# Minibinder design against a gamma-glutamylcyclotransferase AIG2-like protein

The target is a gamma-glutamylcyclotransferase AIG2-like domain-containing protein from Alphaproteobacteria.

Target sequence: MTEILLFSYGTLRLAEVQMALFGRLVQGEPDAMPGYRQRMIEISDPDVIAKSGTRWHPMVEPSDDPEDAVEGTLFRLTEADVASADAYEVDYVRREVVLRSGRRAFVYGGKEA

Starting binder sequence: SPEELLNAYKNFVQTAKKISKDFKEQKEKLENAGLVGSEEYKKIDASQQETRKIFASINQTFLTKLAALGFTYDEIIARAKQ

Predicted structure:
Amino acid sequence: MTEILLFSYGTLRLAEVQMALFGRLVQGEPDAMPGYRQRMIEISDPDVIAKSGTRWHPMVEPSDDPEDAVEGTLFRLTEADVASADAYEVDYVRREVVLRSGRRAFVYGGKEA
Amino acid sequence: SPEELLNAYKNFVQTAKKISKDFKEQKEKLENAGLVGSEEYKKIDASQQETRKIFASINQTFLTKLAALGFTYDEIIARAKQ
Repeated sequence: MTEILLFSYGTLRLAEVQMALFGRLVQGEPDAMPGYRQRMIEISDPDVIAKSGTRWHPMVEPSDDPEDAVEGTLFRLTEADVASADAYEVDYVRREVVLRSGRRAFVYGGKEA
Repeated sequence: SPEELLNAYKNFVQTAKKISKDFKEQKEKLENAGLVGSEEYKKIDASQQETRKIFASINQTFLTKLAALGFTYDEIIARAKQ
């Protein structure tokens, strides 16, 4: 079984999402994504607000301070798990980063290249 | 050499912090002057965003190379602060 490392700062950390996508809860470890920062942005789309329950949503962006990092959780997933996560993260691109721990992991981010 | 790479990373972090502060100060001056909508403000903001992407890329390159040499993040940060 090939183990794939995936870092999440978002909803993949929620138990209900894990059950829906993986059919089980998965154990995670704390880690961080260096060179990024999280800020809250105000969303104006009423459909997004209605579905999320809030007009304030987190946005992760590159930081001009390389010591900044976004906290999250590192998961060890199967290829099947990652396929389910890819289908869930339809609006995002999966890319590889080096985490604060030195480990290489995938993360979902915006479609900018 | 590993020590040269650590020193280069330290210098990069110090340089990035100075450039970040400079962008913040430039934007602050224009904000205080009521010029957030000006072309100069838009130009500075665009440069800041591009610089953020460049610094993130360089940082990832340093971390990848340092990790390949066996350094932990705690070691890298401790050396960068010296």

All structures and binding effects described here come from computation, not from experiment.

## 1. Arg52Gln

Arg52, on binder helix 2, forms salt bridges with target Glu61 and Asp64 and lies against Pro62, Ser63 and Asp64, near the target's like-charged Arg37. With glutamine here, the modelled interaction gets weaker. The variant cannot be placed reliably, but losing the salt bridges probably costs more than easing the repulsion gains.

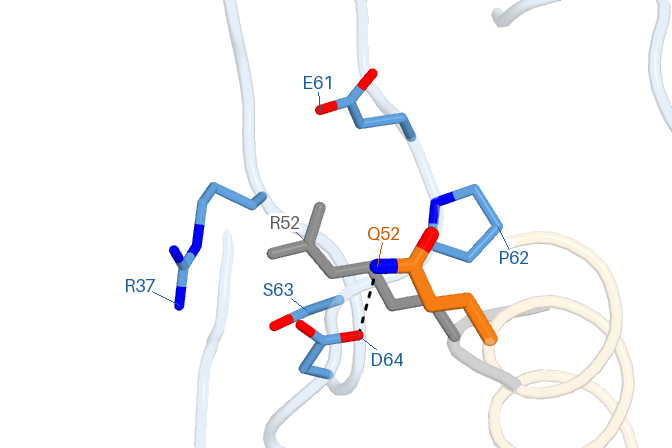
Arg52Gln, with the old side chain in gray, the new one in orange, and target Arg37 and Glu61 through Asp64 in blue. Dashes in these pictures mark polar contacts in a single prediction; the discussion ignores those that don't recur across predictions.

## 2. Lys17Glu

Lys17, on binder helix 1, touches target Asp65 and forms a salt bridge with Glu67. Reversing its charge is predicted to be harmful. No dependable pose emerges, and repulsion from the acidic target loop is the likely cause.

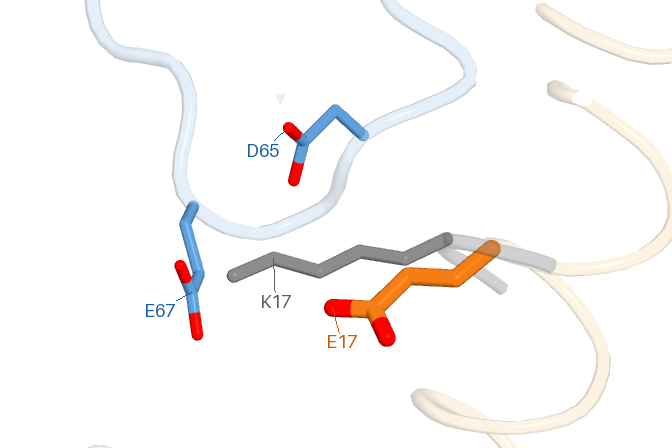
Lys17Glu beside target Asp65 and Glu67.

## 3. Asn59Asp

Asn59, on binder helix 2, rests on target Pro66 and hydrogen-bonds to its backbone. Aspartate weakens the modelled interaction and leaves the pose uncertain. A proline backbone offers only a carbonyl acceptor, so the loss of asparagine's hydrogen-bond donor may be responsible.

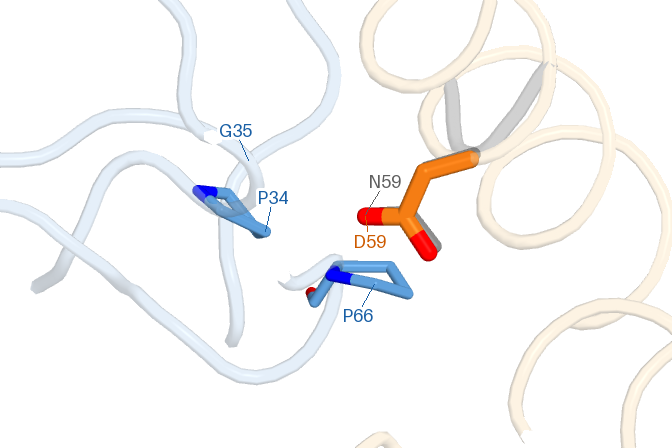
Asn59Asp laid onto the reference pose, near target Pro34, Gly35 and Pro66.

## 4. Tyr9Phe, Lys17Ser and Asn59Asp

Tyr9, on binder helix 1, grazes target Pro66, while binder Lys17 contacts target Asp65 and Glu67 and binder Asn59 bonds to the Pro66 backbone. Together the replacements are predicted to be harmful, and their contacts are unresolved. Asn59Asp is already unfavorable alone, so the trial says little about the other two.

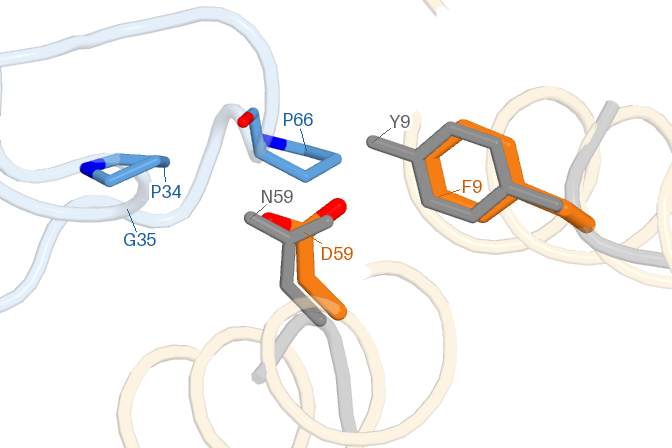
Asn59Asp and Tyr9Phe laid onto the reference pose, near target Pro34, Gly35 and Pro66.

## 5. Gln60Glu

Gln60, on binder helix 2, hydrogen-bonds to the target backbone at Pro34 and Val98. The modelled interaction gets weaker with glutamate, and the binder has no clear placement. Glutamate keeps the shape but trades an amide donor for a negative charge, probably a poor match for backbone carbonyls.

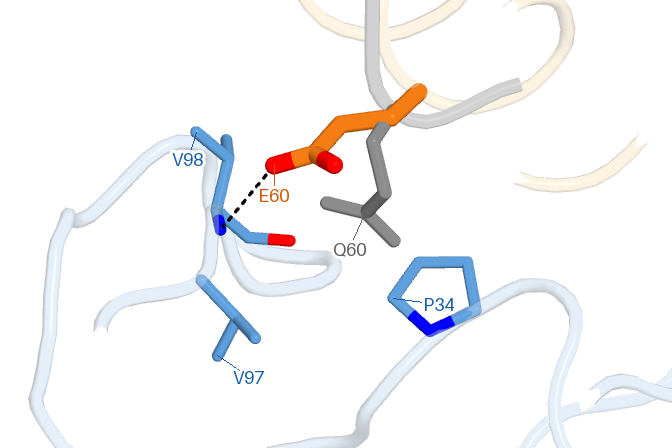
Gln60Glu beside target Pro34, Val97 and Val98.

## 6. Lys17His

Histidine replaces the binder lysine that reaches target Asp65 and Glu67. Predicted binding weakens. There is no trustworthy pose to inspect, but histidine is shorter and mostly neutral, so it is unlikely to preserve the salt bridge.

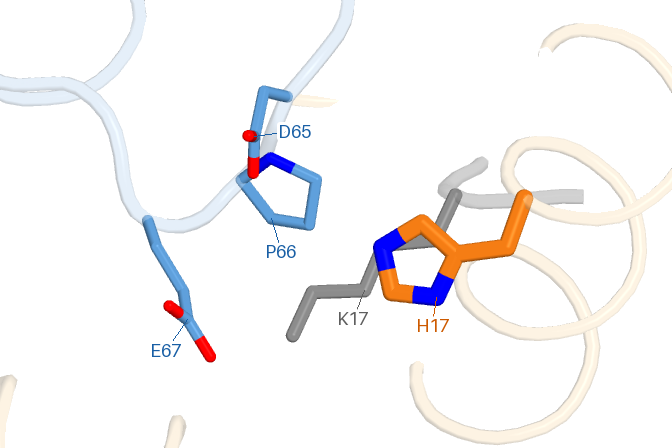
Lys17His beside target Asp65, Pro66 and Glu67.

## 7. Gln48Glu

Gln48, on binder helix 2, makes only glancing contact with target Asp64. Glutamate is predicted to be harmful, so the starting design remains the reference. The variant's pose is uncertain, though two neighboring carboxylates would be expected to repel.

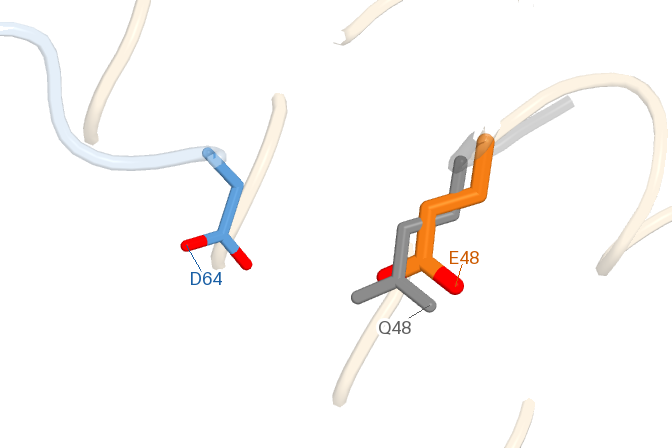
Gln48Glu near target Asp64.

## 8. Gln48His

The same binder glutamine, at the fringe of target Asp64, becomes histidine. The modelled interaction gets much stronger, and this design becomes the reference.

His48 hydrogen-bonds to target Asp64. Binder Lys24 gains packing and a salt bridge with that aspartate, and binder Ala56 meets target Tyr36. Meanwhile, binder Lys17 stops packing against target Glu67, and binder Arg52 loses its bridge to target Glu61 and its contact with Ser63. The ring plausibly presents a well-aimed donor without adding negative charge, helping both helices settle around Asp64.

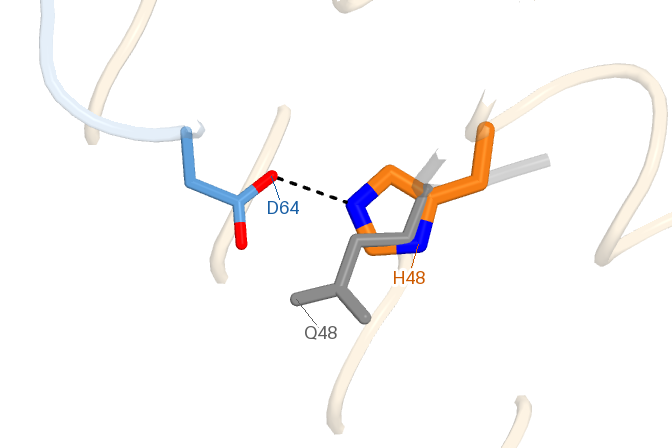
Gln48His near target Asp64.

## 9. Ala16Met, Arg52Tyr and Asn59Leu

Ala16, on binder helix 1, sits against target Pro66. Binder Arg52 pairs with target Asp64, and binder Asn59 bonds to the Pro66 backbone. Replacing all three is predicted to be very harmful.

Met16 spreads over target Asp64, Asp65 and Pro66, Tyr52 touches target Asp64, and Leu59 meets target Pro34. Binder Phe12, Val13 and Ser20 lose contacts with target Pro66, Glu67 and the Asp64 backbone, respectively. The new packing apparently cannot make up for the lost polar bonds, although no single replacement can be blamed.

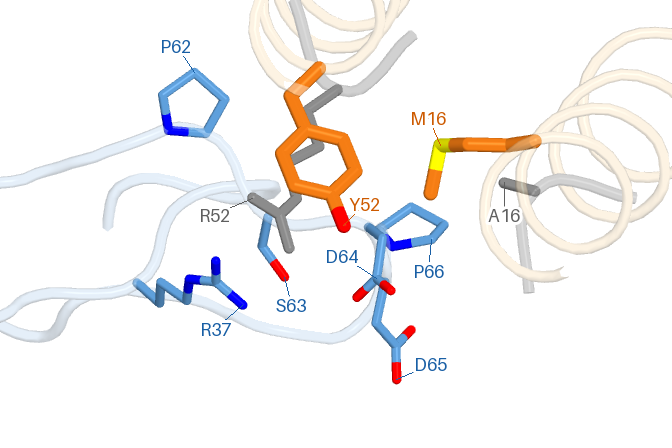
Ala16Met and Arg52Tyr with target Arg37 and Pro62 through Pro66.

## 10. Ala67Phe

Ala67, on binder helix 2, only just reaches target Gly102. Phenylalanine is predicted to be helpful and joins His48 in the reference.

The ring lies against target Val98 and Gly102, and binder Asn59 regains packing on target Pro66. Covering this strand surface with a large nonpolar group seems to outweigh two losses: binder Leu63's contact with target Val98 and binder Asp74's salt bridge with target Arg100.

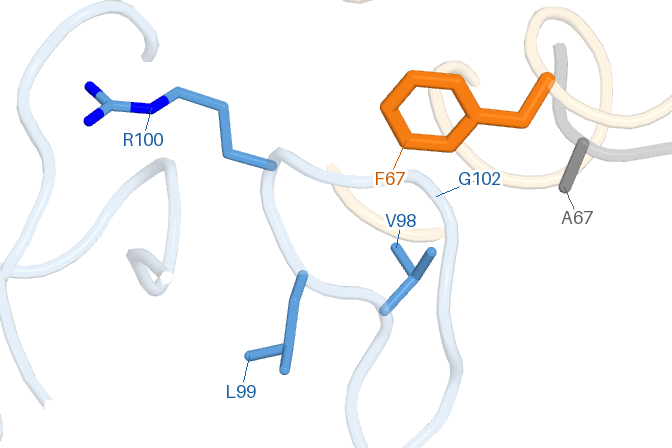
Ala67Phe beside target Val98, Leu99, Arg100 and Gly102.

## 11. Tyr73Ile

Tyr73, on binder helix 3, leans on target Pro34 and Arg100. Isoleucine is predicted to be harmless, but offers no gain and is not kept. It retains only the Arg100 contact, suggesting that a smaller nonpolar side chain suffices here.

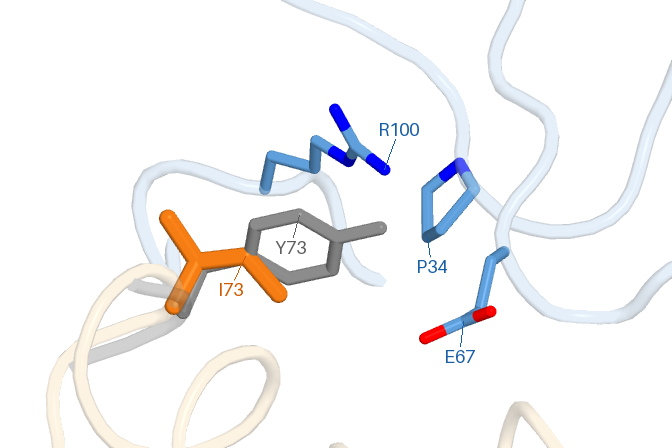
Tyr73Ile near target Pro34, Glu67 and Arg100.

## 12. Tyr73Lys

Lysine takes the place of the same binder tyrosine against target Pro34 and Arg100. The modelled interaction gets much weaker, with no reliable pose. Since isoleucine is tolerated, the likely problem is a positive charge beside Arg100 rather than the missing ring.

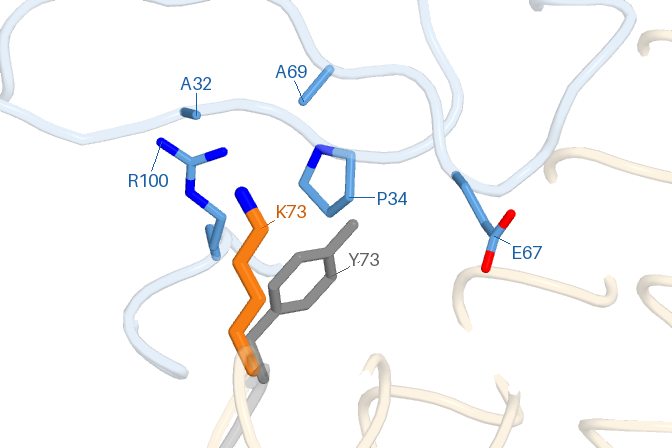
Tyr73Lys laid onto the reference pose, near target residues including Pro34, Glu67 and Arg100.

## 13. Arg52Glu

Binder Arg52 forms a salt bridge with target Asp64 while sitting close to target Arg37. Charge reversal sharply weakens predicted binding.

Glu52 pairs with Arg37 and lies along target Pro62 to Asp64, but brings like charge close to that aspartate. Binder Lys24 loses its Asp64 bridge and binder Lys17 its contact with target Asp65. Binder Ser20 shifts its hydrogen bond from the Asp64 backbone to the side chain, and binder Phe55 gains contact with Asp64. Complementing Asp64 appears to matter more than complementing Arg37.

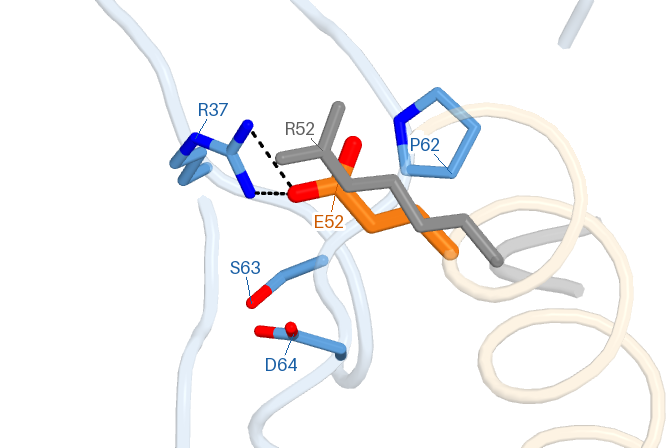
Arg52Glu with target Arg37, Pro62, Ser63 and Asp64.

## 14. Lys24Ala

Lys24, on binder helix 1, touches target Asp64 and forms a salt bridge with it. Alanine leaves the modelled interaction about as strong, and the reference keeps lysine. Ala24 has no lasting target contact, so this bridge looks dispensable, perhaps because binder His48 and Arg52 already engage the aspartate.

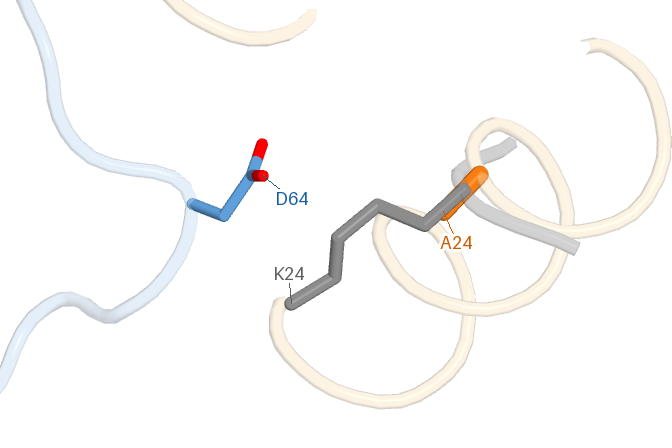
Lys24Ala near target Asp64.

## 15. Ala16Ile, Gln60Arg and Ile77Asn

Binder Ala16 contacts target Pro66, and binder Gln60 touches target Val97 and bonds to the Val98 backbone. Ile77, on binder helix 3, rests against target Glu67. The combination is predicted to be very harmful and yields no convincing pose. Crowding at positions 16 or 60 and lost packing at 77 are all plausible, but cannot be separated.

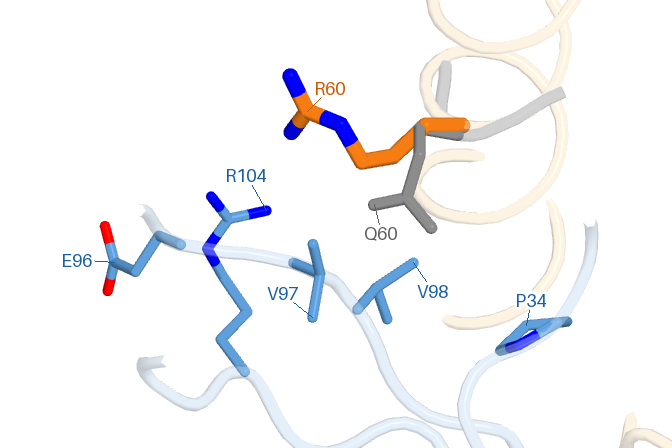
Gln60Arg laid onto the reference pose, near target Pro34, Glu96, Val97, Val98 and Arg104.

## 16. Tyr9Leu

Binder Tyr9 lightly brushes target Pro66. With leucine, the modelled interaction gets weaker. Leu9 makes no persistent target contact, and binder Asn59 loses its packing on Pro66. The tyrosine may therefore help indirectly by positioning nearby side chains.

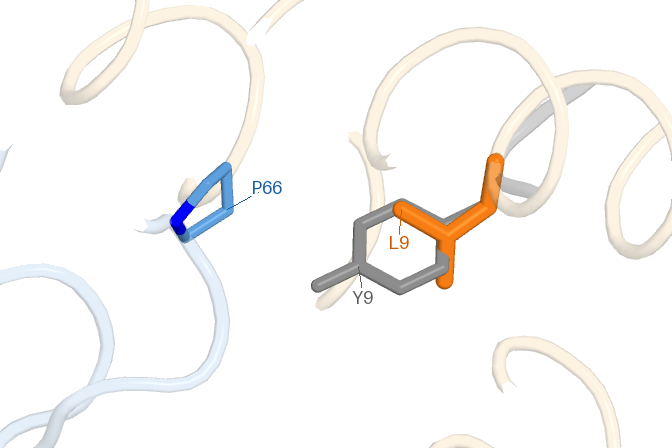
Tyr9Leu near target Pro66.

## 17. Ala80Gly

Ala80, on binder helix 3, has marginal contact with target Glu67. Glycine is predicted to be harmless, and the reference stays unchanged. Gly80 does not consistently touch the target, suggesting that the alanine methyl group contributes little.

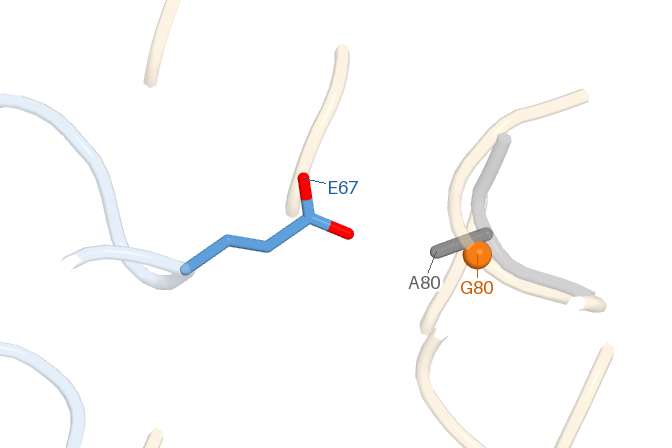
Ala80Gly near target Glu67.

## 18. Thr15Ser, Gln49Lys and Lys81Arg

Binder Thr15 on helix 1 and Gln49 on helix 2 have no regular target partners, while Lys81 on helix 3 skims target Glu67. The modelled interaction gets stronger, and all three replacements are kept.

Arg81 forms a salt bridge with target Glu67, whereas Ser15 and Lys49 still lack stable contacts. Binder Ser20 adds a hydrogen bond to target Asp64, and binder Arg52 settles against target Ser63 and Asp64. The new bridge is a plausible contributor, but no variant isolates it.

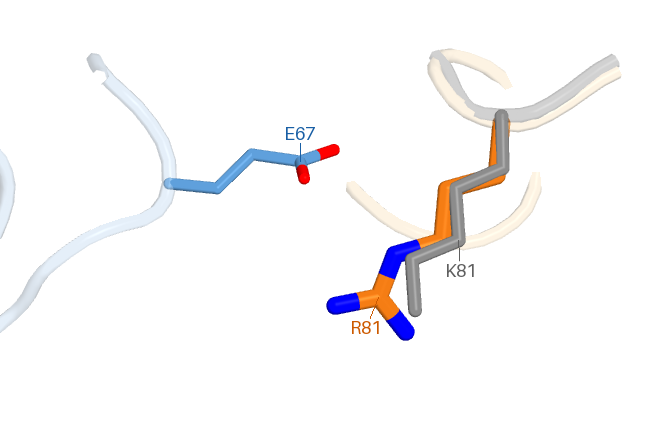
Lys81Arg near target Glu67.

## The best design and what this target wants

The best design comes from trial 18 and carries Thr15Ser, Gln48His, Gln49Lys, Ala67Phe and Lys81Arg. Its modelled interaction is much stronger than that of the starting design, and its interface is predicted with confidence.

Final binder sequence: SPEELLNAYKNFVQSAKKISKDFKEQKEKLENAGLVGSEEYKKIDASHKETRKIFASINQTFLTKLFALGFTYDEIIARARQ

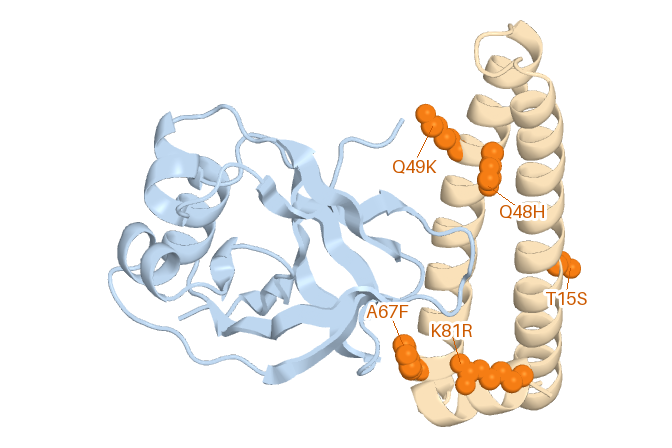
The final complex, with the target in pale blue, the binder in pale orange and side chains that differ from the start as orange spheres.

The predictions favor hydrogen-bond donors and positive charges facing the target's acidic loop from Asp64 to Glu67. Binder His48 and Arg52, accompanied by Ser20, engage target Asp64, while the bridge from binder Lys24 appears optional. Binder Lys17 and Arg81 pair with target Glu67, though Arg81 is tested only in combination. Around target Pro66, the favored arrangement keeps the binder's nonpolar Phe12, Val13 and Ala16, the amide of Asn59, and Tyr9 nearby.

On the target's strands, the predictions favor an amide at binder position 60 for the Val98 backbone and phenylalanine at position 67 over target Val98 and Gly102. Binder position 73 accepts tyrosine or isoleucine against target Arg100.

The predictions argue against acidic side chains at binder positions 17, 48, 52, 59 and 60, against removing the positive charge at 17 or 52, and against lysine at 73. Positive charge appears to suit the acidic loop, while uncharged packing and backbone hydrogen bonds suit the strands.